An antibody aimed at this site on a DUF3846 domain-containing protein from Actinomycetes faces a chemical problem: exposed hydrophobic side chains sit among acidic ones. The binder has to cover the greasy patches while finding partners, or leaving water, for the charges nearby.

The target: MKVIKLSTDGTVEQLTIDDEHKLTGLQQLVGGDVQSIALTEKVDLVMHEEAKFIRGHKANPVAGRLLRHFDIPLLPGDYIAGDTVLVGVDGPDWISVPDSTAGTIEFLGFQITQKDDA

The starting antibody Fv: VH: EVQLVESGAEVKKPGASVKVSCKASGYTITDYYMHWVRQAPGQRLEWMGWIVPKKGKTKYSQKFQDRVTITRDTSASTAYMELSSLRSEDTAIYYCARLEYFYDGPGGSGFKVSLGYWGQGTLVTVSS VL: QSALTQPASVSGSPGQSITISCTGTSSSVRLIPTVSWFQQHPGKAPKLMLYDVSKRASGVSSRFSGSKSGNTASLTISGLQAEDEADYYCSSGYLGGPVVFGGGTKLTVL

This is the structural model for those sequences.
């Protein structure tokens, strides 16, 4: 399953995780139990469910820029924290992130690196 | 105090359209999703869609996407739901509901959400 | 046709505890962590009781509690009272996503 990891240092990486262990793969990439925000009808942003409670956490500026691009309102002063992962959705299922997602990221001025696996 | 006040009950014939209004007060309407949920007599709650009033972005349930239009007038602090090509099975109470954000403290998750505020409901009766 | 299944009815006597289940399918596992519970008395709008599986909405009695295990979220009402007689709905939804409602459960207090 193809995903895009957005790190707090501004790194954007395309990765593959195991289709038979999707939840575990996402948990490993974000560092704990997960929560989601829907960016589009086909793409979710997955993040740590308690990222702001982690000592020394950092804001995620790439994820924040994507929320602004897709007009996802947050309350004043709120932000995305920690490493996050873009993943595709089909009804109740996680699937590979759509290829068009990489194009949107590059359009916004971010460079995507390839990583062989997660 | 957050309040959602919906327009009055309506009686419609099959094939007509209905437009229900939801006037919001006690908060800035542009900061929050407004959802629409209906309930036919003795039936379950059904989600119809939402709007982000700031730019008018919408998402619709697949069941209703061909007949529902959700809009807003931010200067009037009002959201609207229009359902076209009415059938007798569209007889229901139509609710607006505001998305609420929940925090577990100053550094909380910020993205725990639910439908915390509801309008009183608008009965729409479709009779032949 | 809902991805969340509830029993049609449950009943209990005053002072007892009852539990209402909300079960997803195997393909619905990502829906369970965002379950909310709503109480609806006849002729009234739904009222949010629990969100995020187990968090109580403001002003909701500690008699209402929530939990999850596997593909099931549960609402437990302890110290059952006559005023608890209502319909109860589970839902799942997250920021920017759709909302899915369960079929509802009628609670009768005998």
């Amino acid at each position: 399953m193809k995903v895009i990891k957005l790190s707090t240092d501004g790194t954007v990486e395309q990765l593959t995780i195991d289709d038979e262990h999707k939840l575990t793969g996402l948990q490993q990439l974000v560092g704990g139990d997960v929560q989601s925000i829907a960016l589009t009808e086909k793409v979710d942003l997955v993040m740590h469910e308690e990222a702001k409670f982690i000592r020394g956490h950092k804001a995620n500026p790439v994820a924040g820029r994507l929320l602004r691009h897709f007009d996802i309102p947050l309350l004043p002063g709120d932000y995305i924290a920690g490493d996050t992962v873009l993943v595709g959705v089909d009804g109740p299922d996680w699937i590979s992130v759509p290829d068009s997602t990489a194009g949107t990221i590059e359009f916004l001025g971010f460079q995507i690196t390839q990583k062989d696996d997660a | 105090e957050v309040q959602l006040v919906e327009s009055g009950a309506e009686v419609k014939k099959p094939g007509a359209s209905v437009k229900v209004s939801c006037k919001a007060s006690g908060y800035t309407i542009t900061d929050y999703y407004m959802h629409w949920v209906r309930q036919a007599p003795g039936q379950r709650l059904e989600w119809m869609g939402w709007i982000v009033p700031k730019k008018g972005k919408t998402k619709y349930s697949q069941k209703f996407q061909d007949r529902v239009t959700i809009t807003r007038d931010t200067s009037a602090s009002t959201a609207y739901m229009e359902l076209s090509s009415l059938r007798s099975e569209d007889t229901a109470i139509y609710y607006c509901a505001r998305l609420e954000y929940f925090y577990d403290g100053p550094g909380g998750s910020g993205f725990k959400v639910s439908l915390g505020y509801w309008g009183q409901g608008t009965l729409v009766t479709v009779s032949s | 046709q809902s991805a969340l299944t509830q029993p049609a009815s449950v009943s209990g006597s005053p002072g007892q505890s009852i539990t209402i289940s909300c079960t997803g399918t195997s393909s619905s596992v990502r829906l369970i962590p965002t379950v909310s519970w709503f109480q609806q008395h006849p002729g009234k709008a739904p009222k949010l009781m629990l969100y995020d599986v187990s968090k109580r909405a403001s002003g909701v009695s500690s008699r209402f509690s929530g939990s999850k295990s596997g593909n099931t979220a549960s609402l437990t009402i302890s110290g059952l009272q006559a005023e608890d007689e209502a319909d109860y709905y589970c839902s799942s939804g997250y920021l920017g996503g759709p909302v899915v409602f369960g079929g509802g459960t009628k609670l009768t207090v005998l």

All structures and binding effects here come from computation, not laboratory measurement. H: and L: mark the binder's heavy and light chains, numbered sequentially, and unprefixed residues belong to the target. Each step is compared with the baseline, the best design so far.

What's the binding verdict on H:p.Tyr33Trp/H:p.Gly107Ser? H:Tyr33, in CDR-H1, rests on Pro73, while H:Gly107, in CDR-H3, grazes Lys52 and Phe53.

Result: Unfavorable, with weaker binding predicted. Tryptophan keeps the Pro73 contact and serine meets Phe53, but H:Tyr101 loses its hydrogen bond to the Pro73 backbone. That loss may contribute, and either mutation could be responsible.

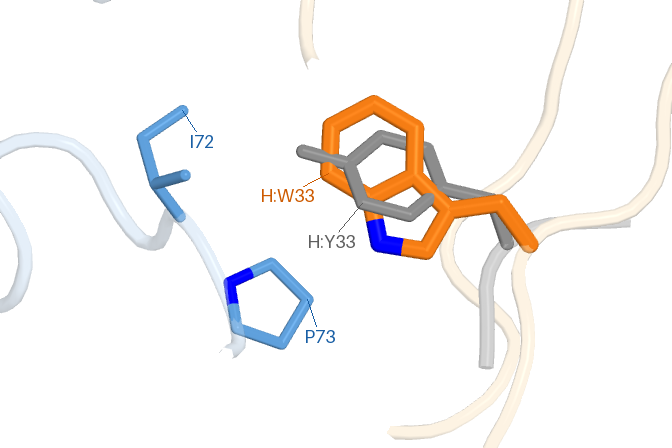
H:p.Tyr33Trp beside Ile72 and Pro73, with the old side chain gray, the new one orange and target residues blue. These views use one predicted model apiece and draw its polar contacts as dashes; the text counts only contacts that most of the models share.

Could H:p.Tyr33Arg/H:p.Phe111Tyr tighten the predicted hold on the target? Besides the Pro73 contact, this alters a CDR-H3 ring nestled among Gln35, Ile37, Met47, Leu74, Asp78 and Ile80.

Result: No, a far looser hold is predicted, with no reliable pose. A charge against proline or a hydroxyl in a largely hydrophobic pocket could each be costly.

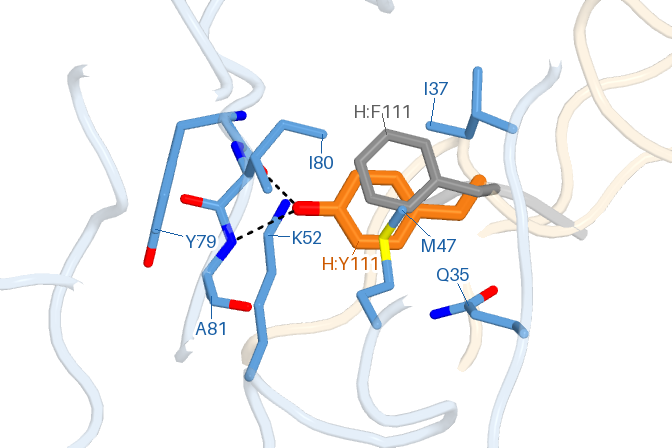
H:p.Phe111Tyr with Gln35, Ile37, Met47 and Ile80.

Would H:p.Gly105Tyr/L:p.Leu95Lys be predicted to bind less well than the baseline? H:Gly105 brushes Phe53. L:Leu95, in CDR-L3, touches Ile37 and Ile72 and bonds backbone to backbone with Ala38.

Result: No, comparable binding is predicted. The binder shifts, leaving lysine against Ala38 and tyrosine without a stable partner. Lost packing on Pro73 and Leu75 seems offset by new polar contacts, including a salt bridge from H:Lys57 to Glu41.

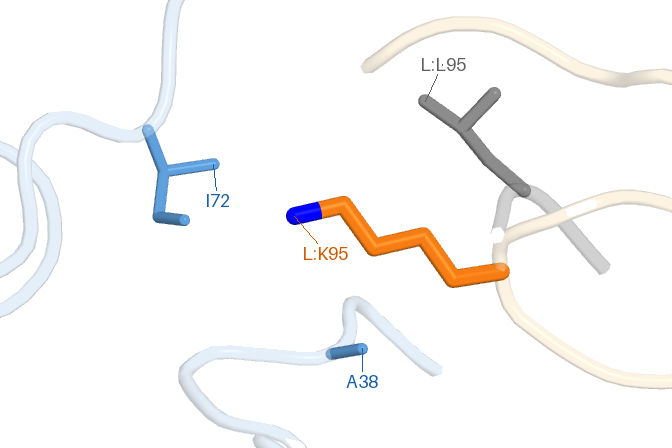
L:p.Leu95Lys near Ala38 and Ile72, with the old binder overlaid on the new pose.

What's the verdict on L:p.Gly97Glu, where a CDR-L3 glycine just reaches Ala38?

Result: Strongly unfavorable, with much weaker binding predicted and no trustworthy pose. Glutamate may crowd the turn or bring negative charge too near Asp44.

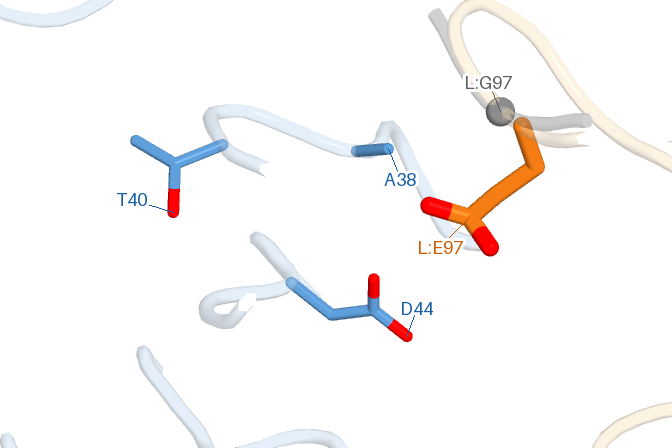
L:p.Gly97Glu near Ala38, Thr40 and Asp44.

Could H:p.Tyr103Glu, replacing a CDR-H3 ring that lies against Leu75, give a tighter modelled hold?

Result: No, the predicted hold stays similar. Glutamate makes no lasting contact, suggesting that this ring contributes little.

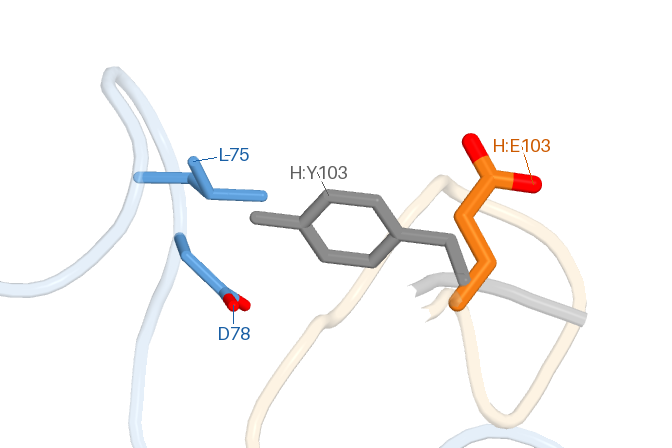
H:p.Tyr103Glu with Leu75 and Asp78.

Would L:p.Thr34Tyr be expected to bind less well? This CDR-L1 threonine has no consistent target contact.

Result: No, better binding is expected, and this becomes the baseline. Tyrosine hydrogen-bonds to the Ser36 backbone, apparently spanning a gap too wide for threonine. H:Lys57 also gains a bond to the Leu39 backbone.

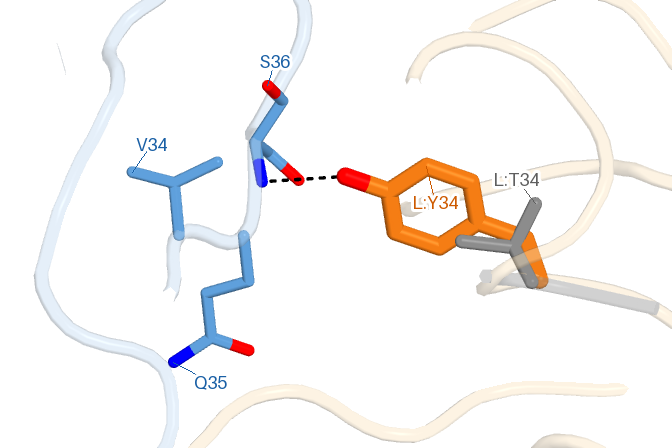
L:p.Thr34Tyr beside Val34, Gln35 and Ser36.

What's the verdict on H:p.Pro53Asp, at a CDR-H2 position with no regular partner on the target?

Result: Strongly unfavorable, with much weaker binding predicted. Aspartate lands close to Asp71, and the H:Lys57 bond to Leu39 disappears. Repulsion is a plausible cost in this particular arrangement.

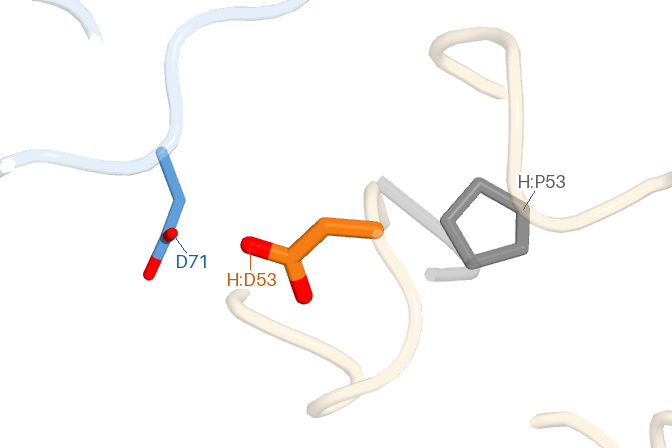
H:p.Pro53Asp near Asp71.

Could L:p.Tyr94Asp tighten the computed hold? This CDR-L3 tyrosine lies across Ser36, Ile37 and Ala38 and hydrogen-bonds to Asp44.

Result: No, the predicted hold is far looser, and no dependable pose emerges. Aspartate may be too short to cover that strand or reach a compensating hydrogen bond.

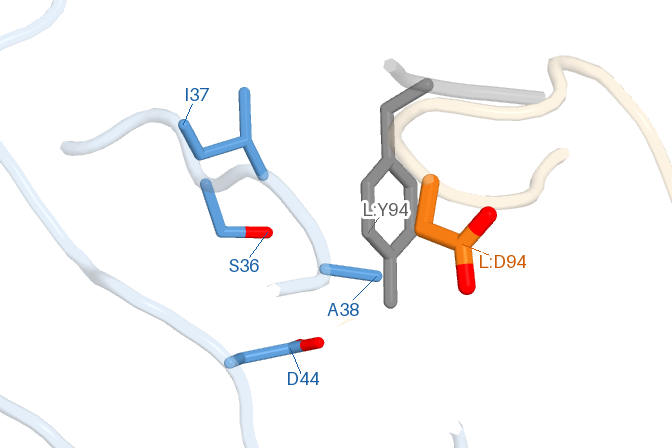
L:p.Tyr94Asp with Ser36, Ile37, Ala38 and Asp44.

Is weaker binding predicted for H:p.Pro53Asp/L:p.Pro33Leu? Neither proline, in CDR-H2 or CDR-L1, touches the target consistently.

Result: No, better binding is predicted, and both mutations join the baseline. Leucine packs against Trp94, neighboring L:Leu31 reaches Pro92, and H:Asp53 now only skims Asp71. Since the aspartate alone fared badly, leucine probably supplies the gain, through hydrophobic contact and perhaps a resettled loop.

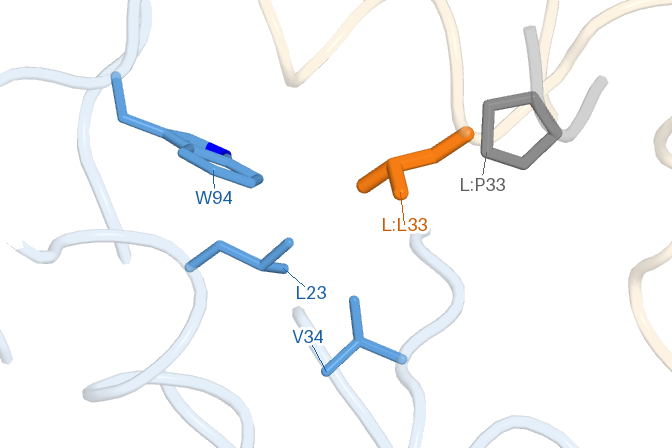
L:p.Pro33Leu near Leu23, Val34 and Trp94.

What's the verdict on L:p.Arg30Val? This CDR-L1 arginine forms a salt bridge with Asp44, lies against Val89, Pro92 and Trp94, and bonds to the backbone of Gly91 and Pro92.

Result: Unfavorable, with weaker binding predicted. Valine retains only Trp94. It lacks arginine's reach and charged tip, which likely outweighs the contacts gained elsewhere.

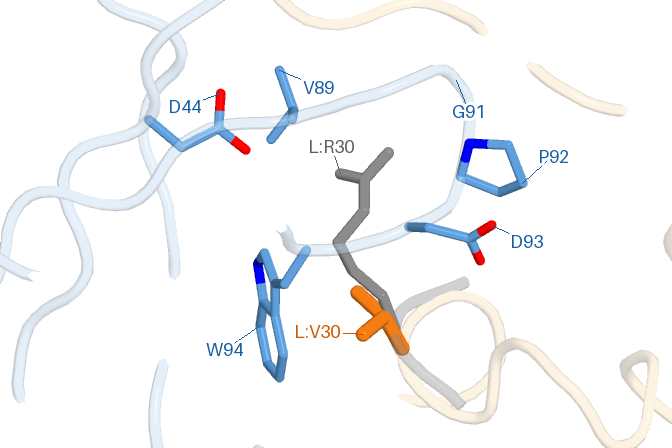
L:p.Arg30Val with Asp44, Val89, Pro92 and Trp94.

Could H:p.Asp104Tyr, at a CDR-H3 residue that only brushes Phe53, strengthen the modelled hold?

Result: No, a much looser hold is predicted. Tyrosine finds no steady partner and the binder moves, losing the H:Lys55 salt bridge to Asp71 and some packing on Leu75 and Gln35. The ring may disturb the loop's shape.

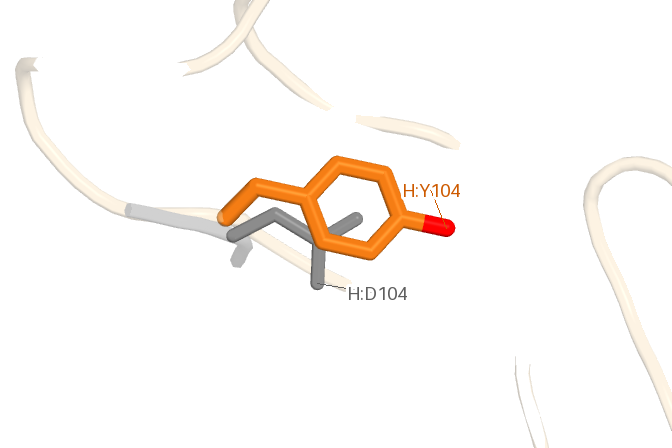
H:p.Asp104Tyr, with the old binder overlaid on the new pose and no target residue close enough to draw.

Would L:p.Tyr34Arg/L:p.Asp52Phe be expected to bind less well? L:Tyr34 packs against and bonds to Ser36, while L:Asp52, in CDR-L2, sits near the similarly charged Glu49.

Result: Yes, far weaker binding is expected, with no credible pose. Removing a possible repulsion does not rescue the pair. Losing tyrosine's fit may matter, though the phenylalanine could also be to blame.

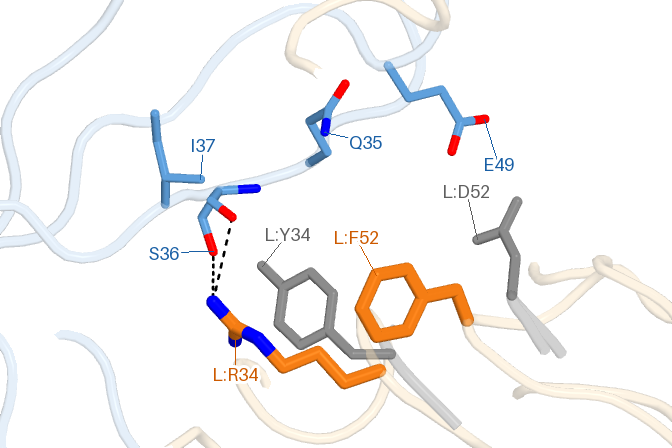
L:p.Tyr34Arg/L:p.Asp52Phe near Gln35, Ser36, Ile37 and Glu49.

What's the verdict on H:p.Lys55Tyr/L:p.Arg30Phe? H:Lys55, in CDR-H2, pairs with Asp71, and L:Arg30 pairs with Asp44 beside the Pro92 loop.

Result: Strongly unfavorable, with much weaker binding predicted. Phenylalanine covers Pro92, Asp93 and Trp94, but tyrosine hardly reaches Asp71, and H:Asp53 again sits near that acid. Ring packing seems a poor trade for both salt bridges.

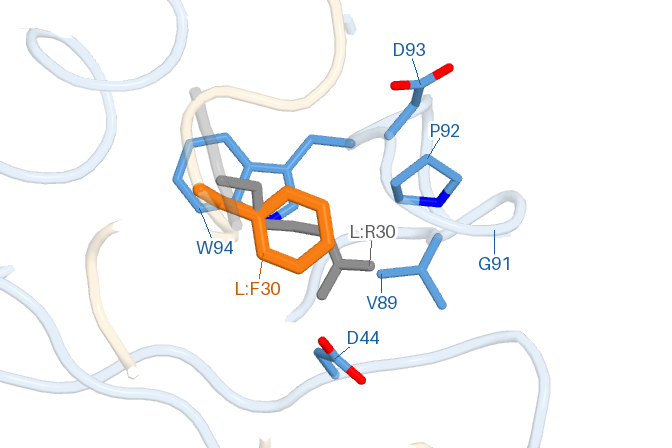
L:p.Arg30Phe with Asp44, Pro92, Asp93 and Trp94.

Could H:p.Phe111Asn/L:p.Leu31Tyr give a tighter computed hold? H:Phe111 fills the pocket around Ile37, Met47 and Ile80, and L:Leu31 touches Pro92.

Result: No, the predicted hold stays similar. Asparagine keeps only Gln35, adding a backbone hydrogen bond, while tyrosine packs on Gly91 and Pro92 and bonds to the Gly91 backbone. Light-chain gains may offset the vacated pocket, or the pocket may matter less than it appears to.

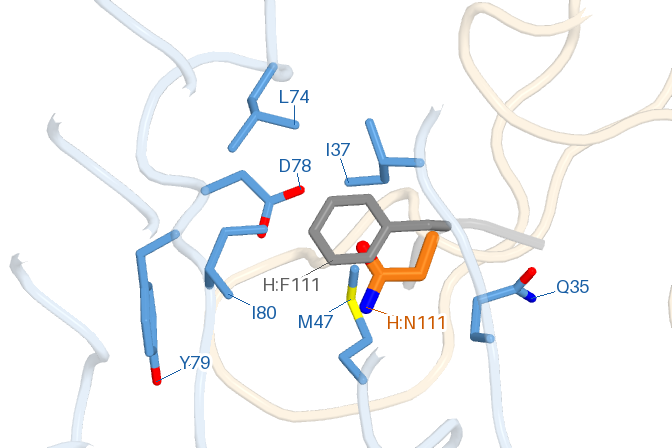
H:p.Phe111Asn with Gln35, Ile37, Met47, Leu74 and Ile80.

Would H:p.Pro106Ser/L:p.Gly96Asn be predicted to bind less well? The CDR-H3 proline grazes Phe53, and the CDR-L3 glycine grazes Ala38.

Result: No, better binding is predicted, and both mutations are carried forward. Serine settles against Phe53, while asparagine bonds to the Ala38 backbone and packs against Ala38 and Ile72. Compact, neutral polar side chains seem to suit these margins, though their separate contributions are unknown.

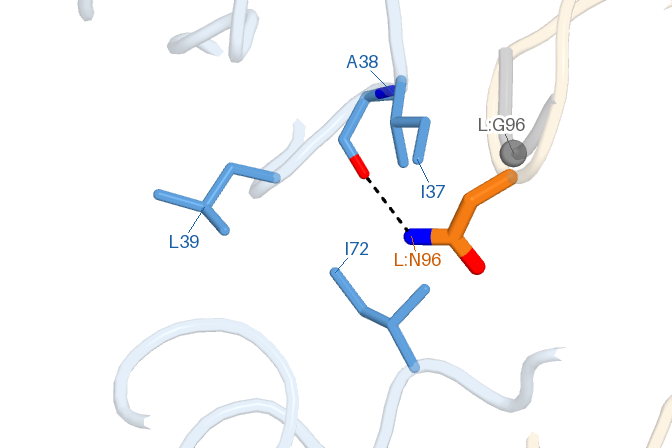
L:p.Gly96Asn beside Ile37, Ala38, Leu39 and Ile72.

What's the verdict on H:p.Val52Tyr, where a CDR-H2 valine rests on Pro73?

Result: Unfavorable, with weaker binding predicted. Tyrosine still touches Pro73, but the H:Lys55 salt bridge to Asp71 is lost, perhaps because the extra bulk displaces the loop.

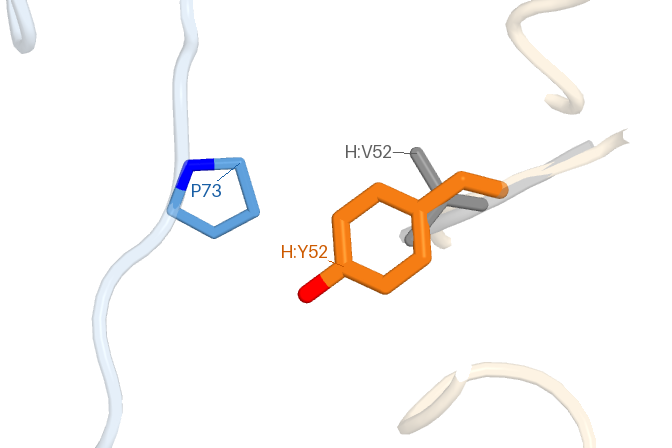
H:p.Val52Tyr against Pro73.

Could L:p.Ala57Pro/L:p.Tyr94Glu tighten the modelled hold? L:Ala57, in CDR-L2, makes no stable contact, while L:Tyr94 covers Ser36 through Ala38 and bonds to Asp44.

Result: No, the predicted hold stays similar. Proline remains out of contact. Glutamate preserves the strand packing and bonds to Ser36 despite lying near Asp44, and H:Lys59 gains a salt bridge to Glu41. Its extra length may explain why it fares better than aspartate, although the surrounding design also differs.

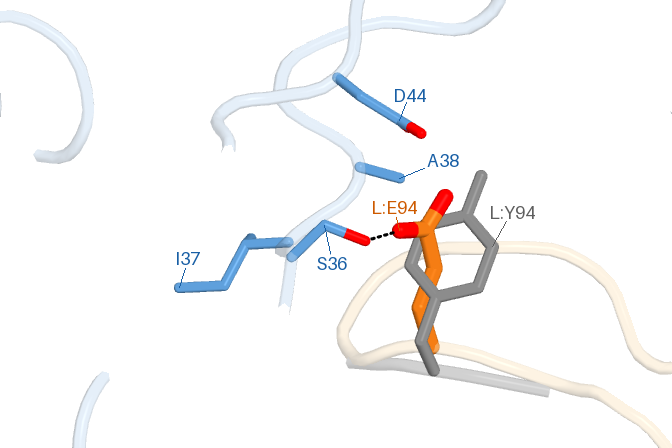
L:p.Tyr94Glu with Ser36, Ile37, Ala38 and Asp44.

The best design carries H:p.Pro53Asp/H:p.Pro106Ser/L:p.Pro33Leu/L:p.Thr34Tyr/L:p.Gly96Asn. It is predicted to bind far better than the start, with a confidently modelled interface.

Its sequence: VH: EVQLVESGAEVKKPGASVKVSCKASGYTITDYYMHWVRQAPGQRLEWMGWIVDKKGKTKYSQKFQDRVTITRDTSASTAYMELSSLRSEDTAIYYCARLEYFYDGSGGSGFKVSLGYWGQGTLVTVSS VL: QSALTQPASVSGSPGQSITISCTGTSSSVRLILYVSWFQQHPGKAPKLMLYDVSKRASGVSSRFSGSKSGNTASLTISGLQAEDEADYYCSSGYLNGPVVFGGGTKLTVL

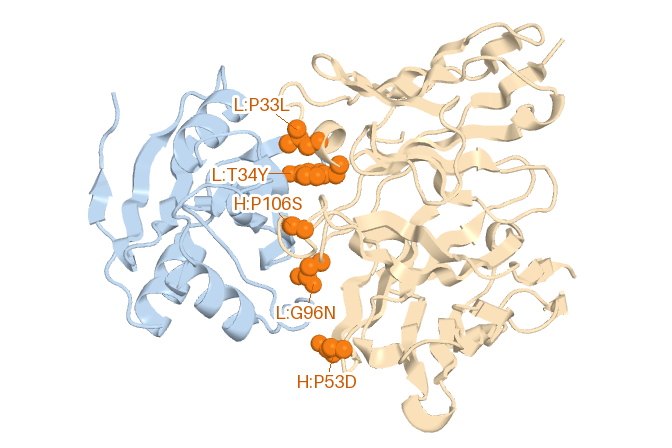
The final complex, with the target pale blue, the binder pale orange and side chains changed from the start as orange spheres.

For this target, the predictions favor a light chain that follows the Gln35 to Ala38 strand: tyrosine at L:34, a side chain long enough to pack at L:94, and asparagine at L:96, supported together with serine at H:106. The Trp94 patch suits leucine at L:33 and arginine at L:30, which combines packing with a salt bridge to Asp44. On the heavy chain, they favor compact H:Val52 and H:Tyr33 against Pro73, with H:Lys55 meeting Asp71. H:Phe111 fills the hydrophobic pocket, although a variant without it holds level when L:31 changes too.

The predictions argue against exchanging those basic residues for hydrophobic ones, adding bulky rings at H:52 or H:104, and placing glutamate at L:97 or aspartate at L:94. Acids near this acidic surface depend on context: H:Asp53 is tolerated only alongside L:Leu33.